Scientist: The target is TIGR04540 family protein, from Tissierellia.
Target sequence: MITYYKNQIDLANSLKNIIDKYWAMEVDEEEFIKYLKQVAEKNKDLLYKEGDYTTTVRQKLGVKRLGLLTKILENS
Starting nanobody sequence: EVQLQASGGGLVQAGGSLRLSCAASRSISDFVAMGWYRQAPGKQRELVASIAYPGSTNYPDSVKGRFAISRDNAENTVYLQMNSLKPEDTAVYYCNTRIFREGDFWGQGTQVTVSS

Predicted structure:
Amino acid sequence: MITYYKNQIDLANSLKNIIDKYWAMEVDEEEFIKYLKQVAEKNKDLLYKEGDYTTTVRQKLGVKRLGLLTKILENS
Amino acid sequence: EVQLQASGGGLVQAGGSLRLSCAASRSISDFVAMGWYRQAPGKQRELVASIAYPGSTNYPDSVKGRFAISRDNAENTVYLQMNSLKPEDTAVYYCNTRIFREGDFWGQGTQVTVSS
């Protein structure tokens, strides 16, 4: 799976897709958590702006996906 | 951990309907997902419906349009409405759930038999 992204839209789409697969029980939880942490670490400039998620990521993921993402990243 | 109790199976004629229930021993409002699987003799267990935390549902093509999963958070229960039943739907049906950082849990099966 790709872990470096060129832009915010591609990052947001990939995060949305993997979270939806996790909720559909299509991906293993340990692999899912590992992937999310790796992507967040490698794409900080696309994921965050001034301490908050970028507008693109917030809009594309929505409140429930962002909640899960935040929960996983804060537990690292 | 959670205990899941599946019920509502039985004998039904082809073209008929059944509604399965899966009652959980605790609140289901924050479960990652709940689902229904079935296993016919000599076959592998297969997913027939799932409902995810935000409410989205998923079905394989073999049951899409005929089966509907729903949940009632107040009753800690998930339902499978099965319509237009066919003999090939005959199987033991199991409910399951995934709970974040607790793993996957399974209920006991309930037999569904569809006569021609």
Every structure and outcome discussed here is computed by a structure prediction model, and no experiment has checked any of it.

Scientist: The first mutant is R101K, counting straight along the chain. In the starting design, the baseline for now, Arg101 sits in CDR3. Its backbone hydrogen-bonds to target Glu29, and its side chain rests against Asn75, near like-charged Lys37. What does lysine do?

Colleague: Predicted binding is essentially unchanged, so the starting design remains the baseline. Lys101 keeps the backbone bond to Glu29 but loses the Asn75 contact, while binder Pro54 now also reaches Lys64. Both side chains are long and positive, which probably explains the small difference.

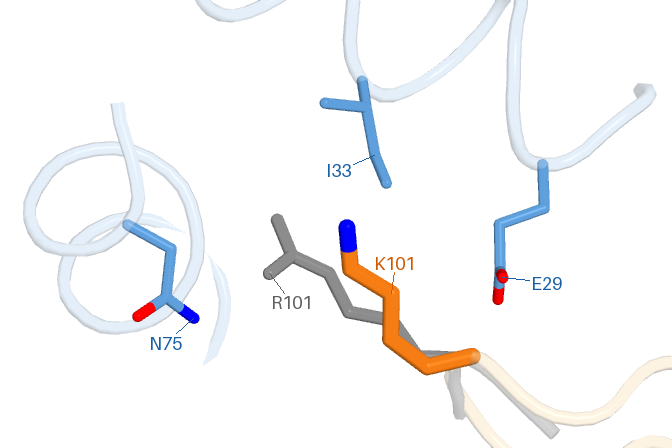
Close-up of R101K, with the old side chain in gray, the new one in orange and target residues Glu29, Ile33 and Asn75 in blue. The close-ups each come from a single predicted structure, whose polar contacts are dashed; the text goes by what most predictions agree on, which may be fewer bonds.

Scientist: Next is V32Q/R101K, again on the starting design. Val32, in CDR1, lies against target Tyr22 and Trp23. What happens when glutamine joins the lysine?

Colleague: This mutant outperforms the baseline in silico and replaces it. Gln32 still touches Tyr22 and now hydrogen-bonds to Trp23. Ala33 also gains contact with Trp23, and Pro54 with Lys64. As R101K alone changes little, V32Q looks responsible, perhaps because its polar side chain can make a hydrogen bond that valine's cannot.

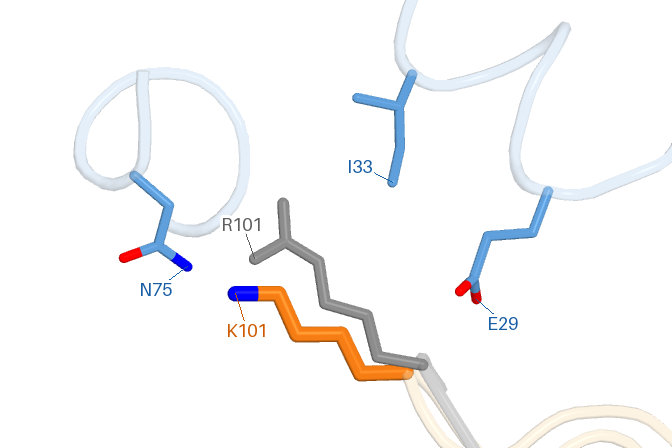
Close-up of R101K from this double mutant, with target residues Glu29, Ile33 and Asn75.

Scientist: On that new baseline, consider F100I. Phe100, in CDR3, touches target Glu29, Leu68, Lys71 and Ile72. Does this spot need an aromatic ring?

Colleague: Apparently not: the replacement is predicted to be harmless, without being an improvement, and the baseline stays. Ile100 contacts Tyr22, Leu68 and Ile72. Nearby, the Lys101 side chain gains a hydrogen bond to the backbone of Lys71. Isoleucine is also greasy, so it can plausibly stand in for phenylalanine.

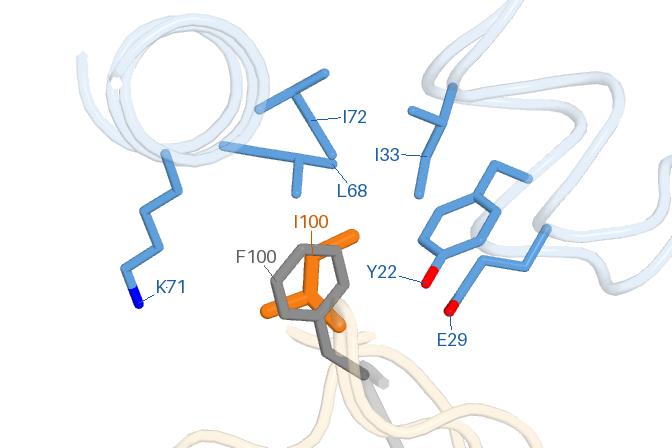
Close-up of F100I, with target residues Tyr22, Glu29, Ile33, Leu68, Lys71 and Ile72.

Scientist: R98I is another CDR3 replacement. The Arg98 side chain hydrogen-bonds to the backbone of target Tyr22 and Val27, and also lies against Tyr22 and Met25. Can a purely greasy residue take over?

Colleague: The predicted effect is strongly negative, and the baseline stands. The model no longer places residue 98 reliably, so its new contacts can't be read. Isoleucine cannot make arginine's side-chain hydrogen bonds, which is the likeliest reason.

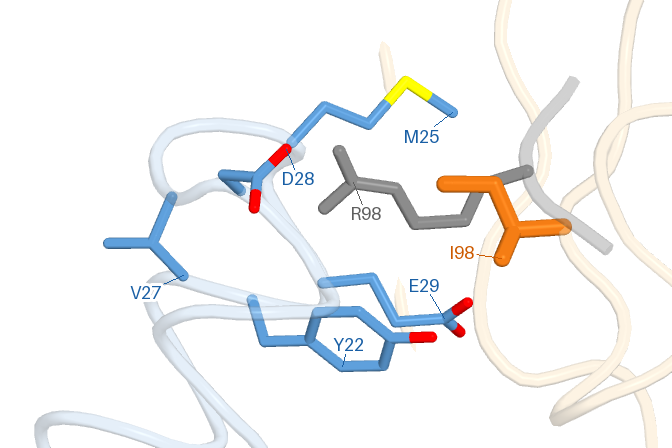
Close-up of R98I, with target residues Tyr22, Met25, Val27, Asp28 and Glu29.

Scientist: Then N58V, in CDR2. Asn58 only grazes target Ala24 and Glu26. Does valine find more to hold?

Colleague: No, and predicted binding is about the same, so the baseline is kept. Val58 has no lasting contact with the target. A residue at the fringe of the interface has little to lose, which fits the result.

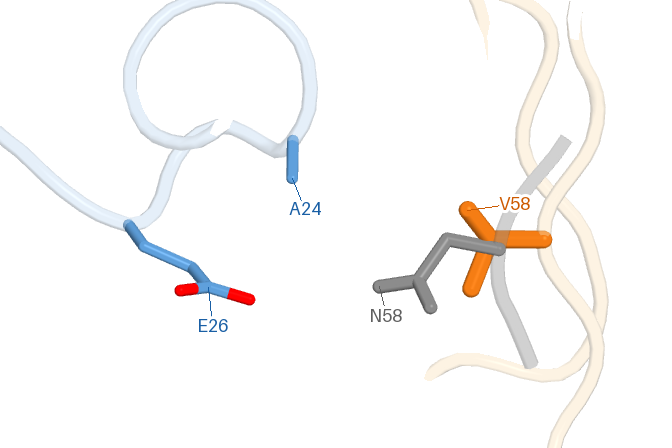
Close-up of N58V, with target residues Ala24 and Glu26.

Scientist: A52P/Y53R changes two CDR2 neighbours. Ala52 lies against target Trp23, and Tyr53 against Trp23 and Lys64. What does the pair do?

Colleague: It is predicted to destabilize the complex badly, and it is set aside. Pro52 still meets Trp23, but Arg53 leaves it, keeping only a backbone hydrogen bond to Lys64. Ala33 also loses Met25. Arg53 now sits near Lys71, so repulsion between positive charges may contribute, though the two replacements can't be separated.

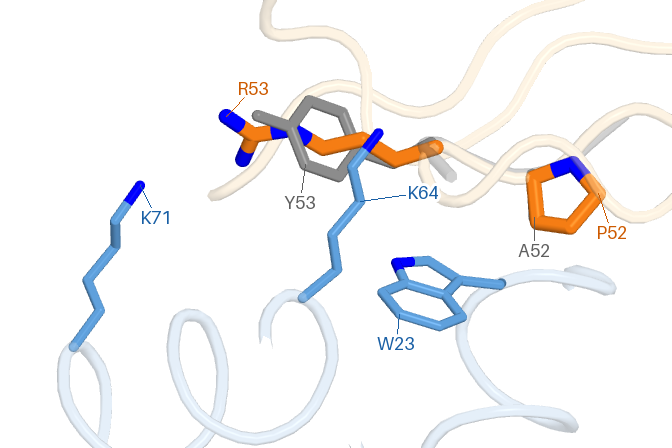
Close-up of Y53R and A52P, with target residues Trp23, Lys64 and Lys71.

Scientist: S50R/R98S comes back to position 98. Ser50, in CDR2, just brushes target Ala24, while Arg98 makes the contacts described earlier. Could an arginine at 50 make up for a serine at 98?

Colleague: It doesn't: the mutant underperforms in silico by a wide margin, and the baseline stays. Neither new side chain is placed with confidence. Serine is too short to cover what arginine covers, which agrees with R98I, but S50R is never tested alone and may share the blame.

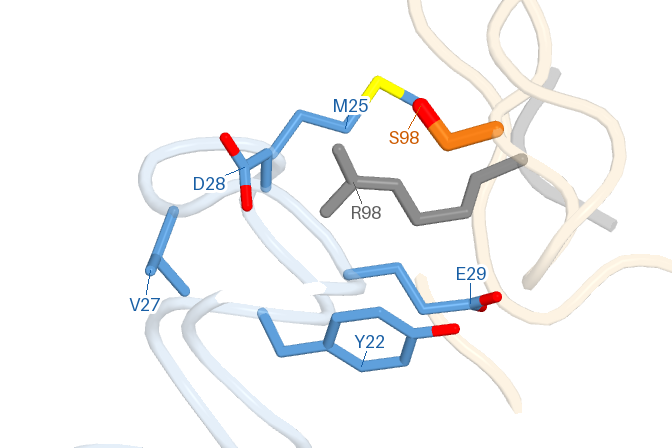
Close-up of R98S, with the mutant laid onto the earlier design's pose, and target residues Tyr22, Met25, Val27, Asp28 and Glu29.

Scientist: N96G strips a CDR3 side chain away. Asn96 rests on target Met25. How much does that contact matter?

Colleague: Very little, it seems. Predicted binding is unchanged and so is the baseline. Gly96 hardly meets Met25, but binder Trp106 moves into contact with it, which may compensate.

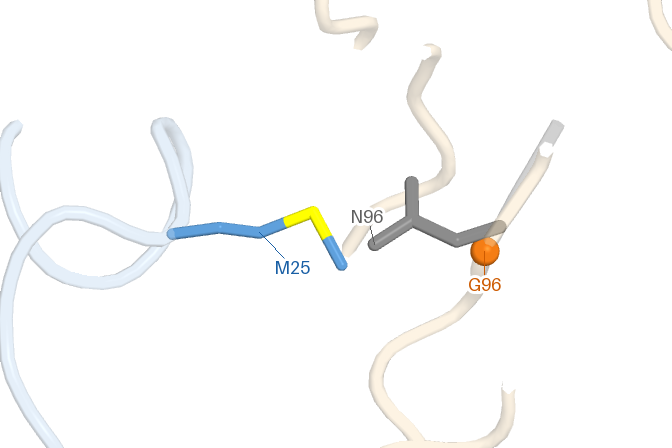
Close-up of N96G, with target residue Met25.

Scientist: Q32V/Y53F puts valine back at 32 and takes the hydroxyl off Tyr53. Gln32 touches target Tyr22 and hydrogen-bonds to Trp23; Tyr53 touches Trp23 and Lys64. What is the result?

Colleague: The pair is predicted to be harmful, and the baseline holds. Val32 contacts Tyr22 and Trp23 without the hydrogen bond, and Phe53 keeps Trp23 but not Lys64. Ala33 also loses Trp23, and Phe100 loses Leu68. Losing polar groups at both positions may matter; the earlier gain with glutamine points to Q32V, but Y53F isn't isolated.

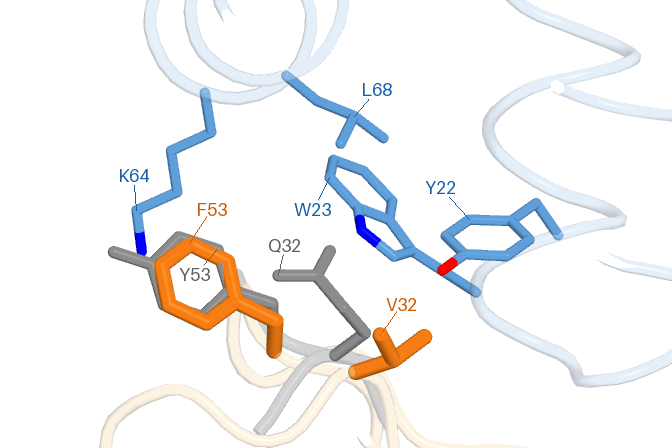
Close-up of Q32V and Y53F, with target residues Tyr22, Trp23, Lys64 and Leu68.

Scientist: I99N/K101H alters the tip of CDR3. Ile99 skims target Glu29, and the Lys101 backbone hydrogen-bonds to that same residue. Do the new side chains help?

Colleague: They are predicted to be harmful, and the baseline is retained. His101 gives up the backbone bond to Glu29 and hydrogen-bonds to Asn75 instead, while Asn99 makes only light contact with Tyr22 and Glu29. Tyr37, Asn58 and Phe100 each gain a contact, though Phe100 loses Leu68. The lost backbone bond is a plausible cost, but the pair can't be split.

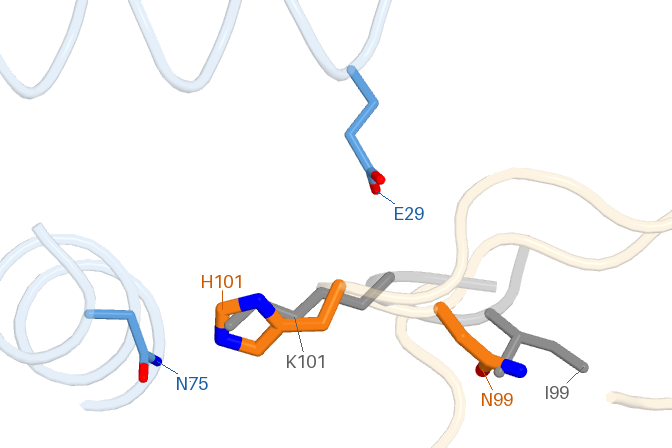
Close-up of K101H and I99N, with target residues Glu29 and Asn75.

Scientist: Q32N/F100I pairs a shorter amide at 32 with the isoleucine already seen at 100. Gln32 and Phe100 have their baseline contacts, with Tyr22 and Trp23 for the first, and Glu29, Leu68, Lys71 and Ile72 for the second. Is this as harmless as F100I alone?

Colleague: Far from it: the predicted effect is strongly negative, and the baseline is unchanged. Asn32 only skims Trp23, and Ala33 loses Met25. Yet Ile100 touches a wider set of target residues, and binder Phe31 gains contacts too, so contacts alone don't explain the drop. As F100I is harmless by itself, suspicion falls on Q32N, whose shorter side chain may not reach, or on the combination.

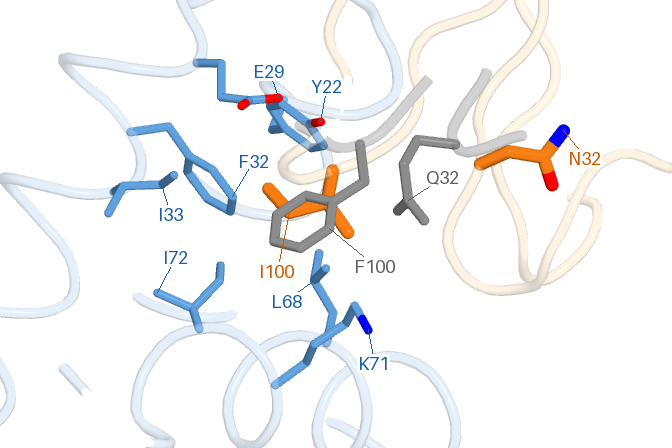
Close-up of F100I and Q32N, with target residues Tyr22, Glu29, Phe32, Ile33, Leu68, Lys71 and Ile72.

Scientist: N96V returns to the residue resting on target Met25. Glycine changes little there; what about valine?

Colleague: Valine is predicted to stabilize the complex, and this mutant becomes the baseline. Val96 keeps the Met25 contact, and Lys101 now touches Asn75. A greasy side chain probably suits methionine better than polar asparagine does.

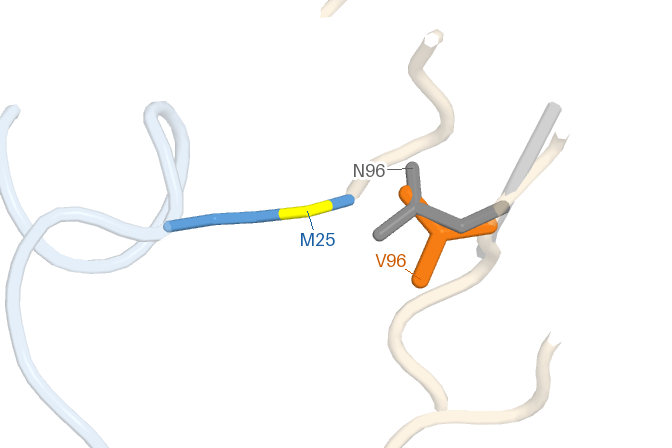
Close-up of N96V, with target residue Met25.

Scientist: On this newer baseline, Y53I removes the ring at 53, where tyrosine touches target Trp23 and Lys64. Does the complex suffer?

Colleague: Not noticeably. The replacement is predicted to be harmless, and the baseline remains. Ile53 holds on to Trp23 and loses Lys64. Greasy contact with the tryptophan may be enough here.

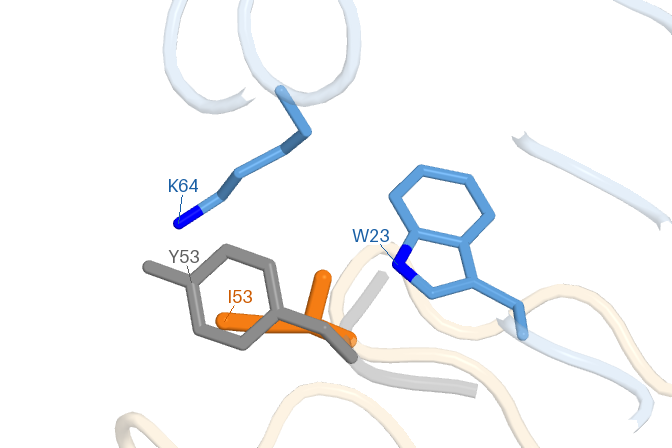
Close-up of Y53I, with target residues Trp23 and Lys64.

Scientist: N58V/F100A combines the earlier valine at 58 with a much smaller residue at 100. Asn58 grazes target Ala24, and Phe100 covers Glu29, Leu68, Lys71 and Ile72. What does shrinking the phenylalanine do?

Colleague: Predicted binding is improved, and the double mutant is the new baseline. Ala100 touches only Lys71, and Val58 still grazes Ala24. Lys101, however, swaps Asn75 for Ile72, and its side chain hydrogen-bonds to the backbone of Lys71 and Glu74. The smaller alanine may leave room for that lysine. N58V is neutral alone on an earlier baseline, which hints at F100A, but F100A is not isolated.

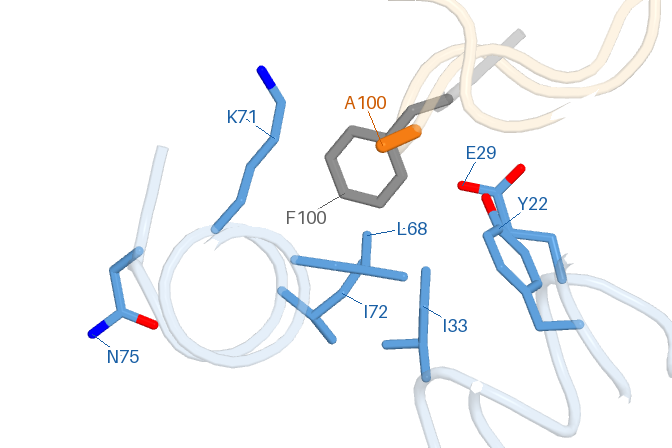
Close-up of F100A, with target residues Tyr22, Glu29, Ile33, Leu68, Lys71, Ile72 and Asn75.

Scientist: P54K puts a charge in CDR2, where Pro54 lies against target Trp23. Is lysine tolerated?

Colleague: It underperforms in silico, so the baseline stays. Lys54 still contacts Trp23 and also reaches Arg65. Those two are both positive, and their repulsion is a reasonable explanation.

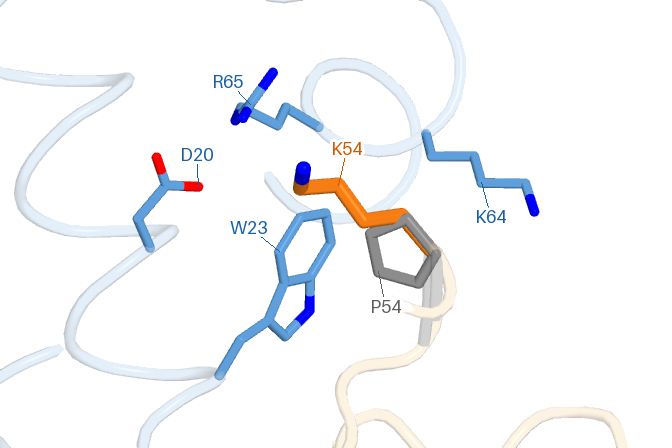
Close-up of P54K, with target residues Asp20, Trp23, Lys64 and Arg65.

Scientist: A33V/R98K enlarges a CDR1 residue that touches target Trp23 and Met25, and tries lysine for Arg98, with its bonds to the backbone of Tyr22 and Val27. Is a positive charge at 98 enough?

Colleague: Seemingly not, as predicted binding is reduced and the baseline is kept. Val33 keeps both contacts. Lys98 still touches Tyr22 and Met25 but makes neither hydrogen bond, and Gly103 loses its backbone bond to Glu29. The missing bonds are the likelier cause, though A33V isn't cleared.

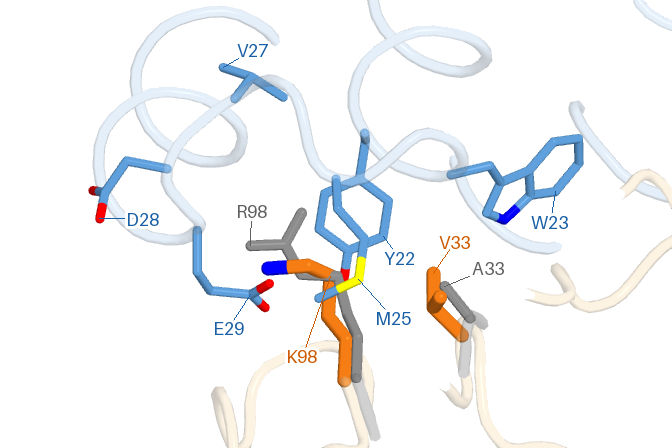
Close-up of R98K and A33V, with target residues Tyr22, Trp23, Met25, Val27, Asp28 and Glu29.

Scientist: A52Y/G103P places a large ring at 52, where alanine meets target Trp23, and a proline at 103, where glycine's backbone hydrogen-bonds to Glu29. What follows?

Colleague: A large predicted loss, so the baseline stands. Tyr52 touches Trp23 and Ala24, but Pro103 loses Glu29. Gln32, Ala33 and Pro54 also lose contacts, with Leu68, Met25 and Trp23 respectively. Two bulkier residues may disturb the fit, but their effects can't be told apart.

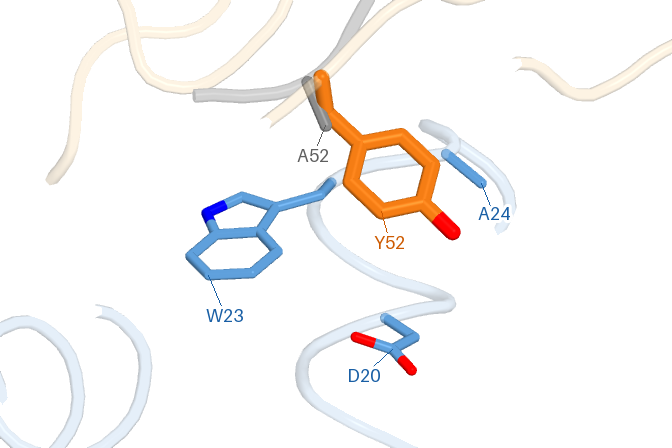
Close-up of A52Y, with target residues Trp23, Ala24 and Asp20.

Scientist: K101N shortens the lysine that now bonds to the backbone of target Glu29, Lys71 and Glu74 and touches Ile72. Does it matter?

Colleague: Hardly: predicted binding is about the same, and the baseline is not replaced. Asn101 keeps the bonds to Glu29 and Lys71, loses those to Glu74 and Ile72, and picks up Asn75. The bonds it keeps may be sufficient.

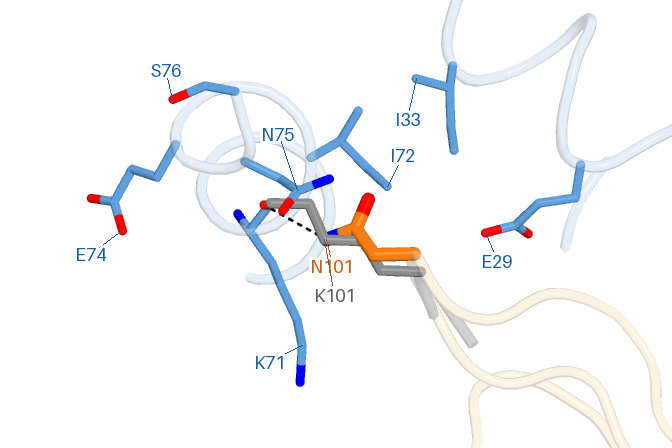
Close-up of K101N, with target residues Glu29, Ile33, Lys71, Ile72, Glu74, Asn75 and Ser76.

Scientist: Which design is the overall best, then?

Colleague: The N58V/F100A mutant, which carries V32Q, N58V, N96V, F100A and R101K relative to the start. It is predicted to bind far better than the starting design.
Final sequence: EVQLQASGGGLVQAGGSLRLSCAASRSISDFQAMGWYRQAPGKQRELVASIAYPGSTVYPDSVKGRFAISRDNAENTVYLQMNSLKPEDTAVYYCVTRIAKEGDFWGQGTQVTVSS

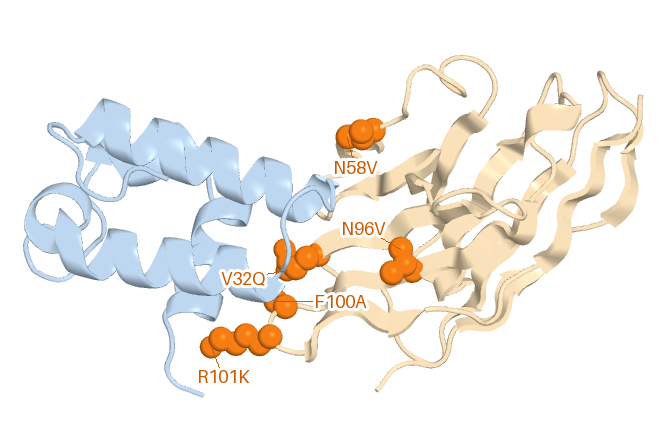
The whole final complex, with the target in pale blue, the binder in pale orange and the side chains that differ from the start as orange spheres.

Scientist: What does this target want from a binder?

Colleague: The predictions favor an arginine at 98 above all, reaching the backbone of Tyr22 and Val27; isoleucine fails alone, and serine and lysine fail in pairs. At 32, they favor glutamine, long and polar, beside Tyr22 and Trp23. At 96, facing Met25, valine does better than asparagine or glycine.

Around Trp23, they favor compact or greasy CDR2 residues: alanine at 52, proline at 54, and tyrosine or isoleucine at 53. Added positive charge is best avoided there, with Lys64, Arg65 and Lys71 close by. Bulk at 52 and proline at 103 are also suspect, though tested only together.

Position 100 accepts phenylalanine or isoleucine, and alanine appears in the best design, but its own share of that gain is unproven. Position 101 tolerates arginine, lysine or asparagine, all of which keep the backbone bond to Glu29; histidine loses it, in a pair that does worse. Position 58 matters little. One loose end is binder Asp104, which sits near like-charged Glu29 and is never varied.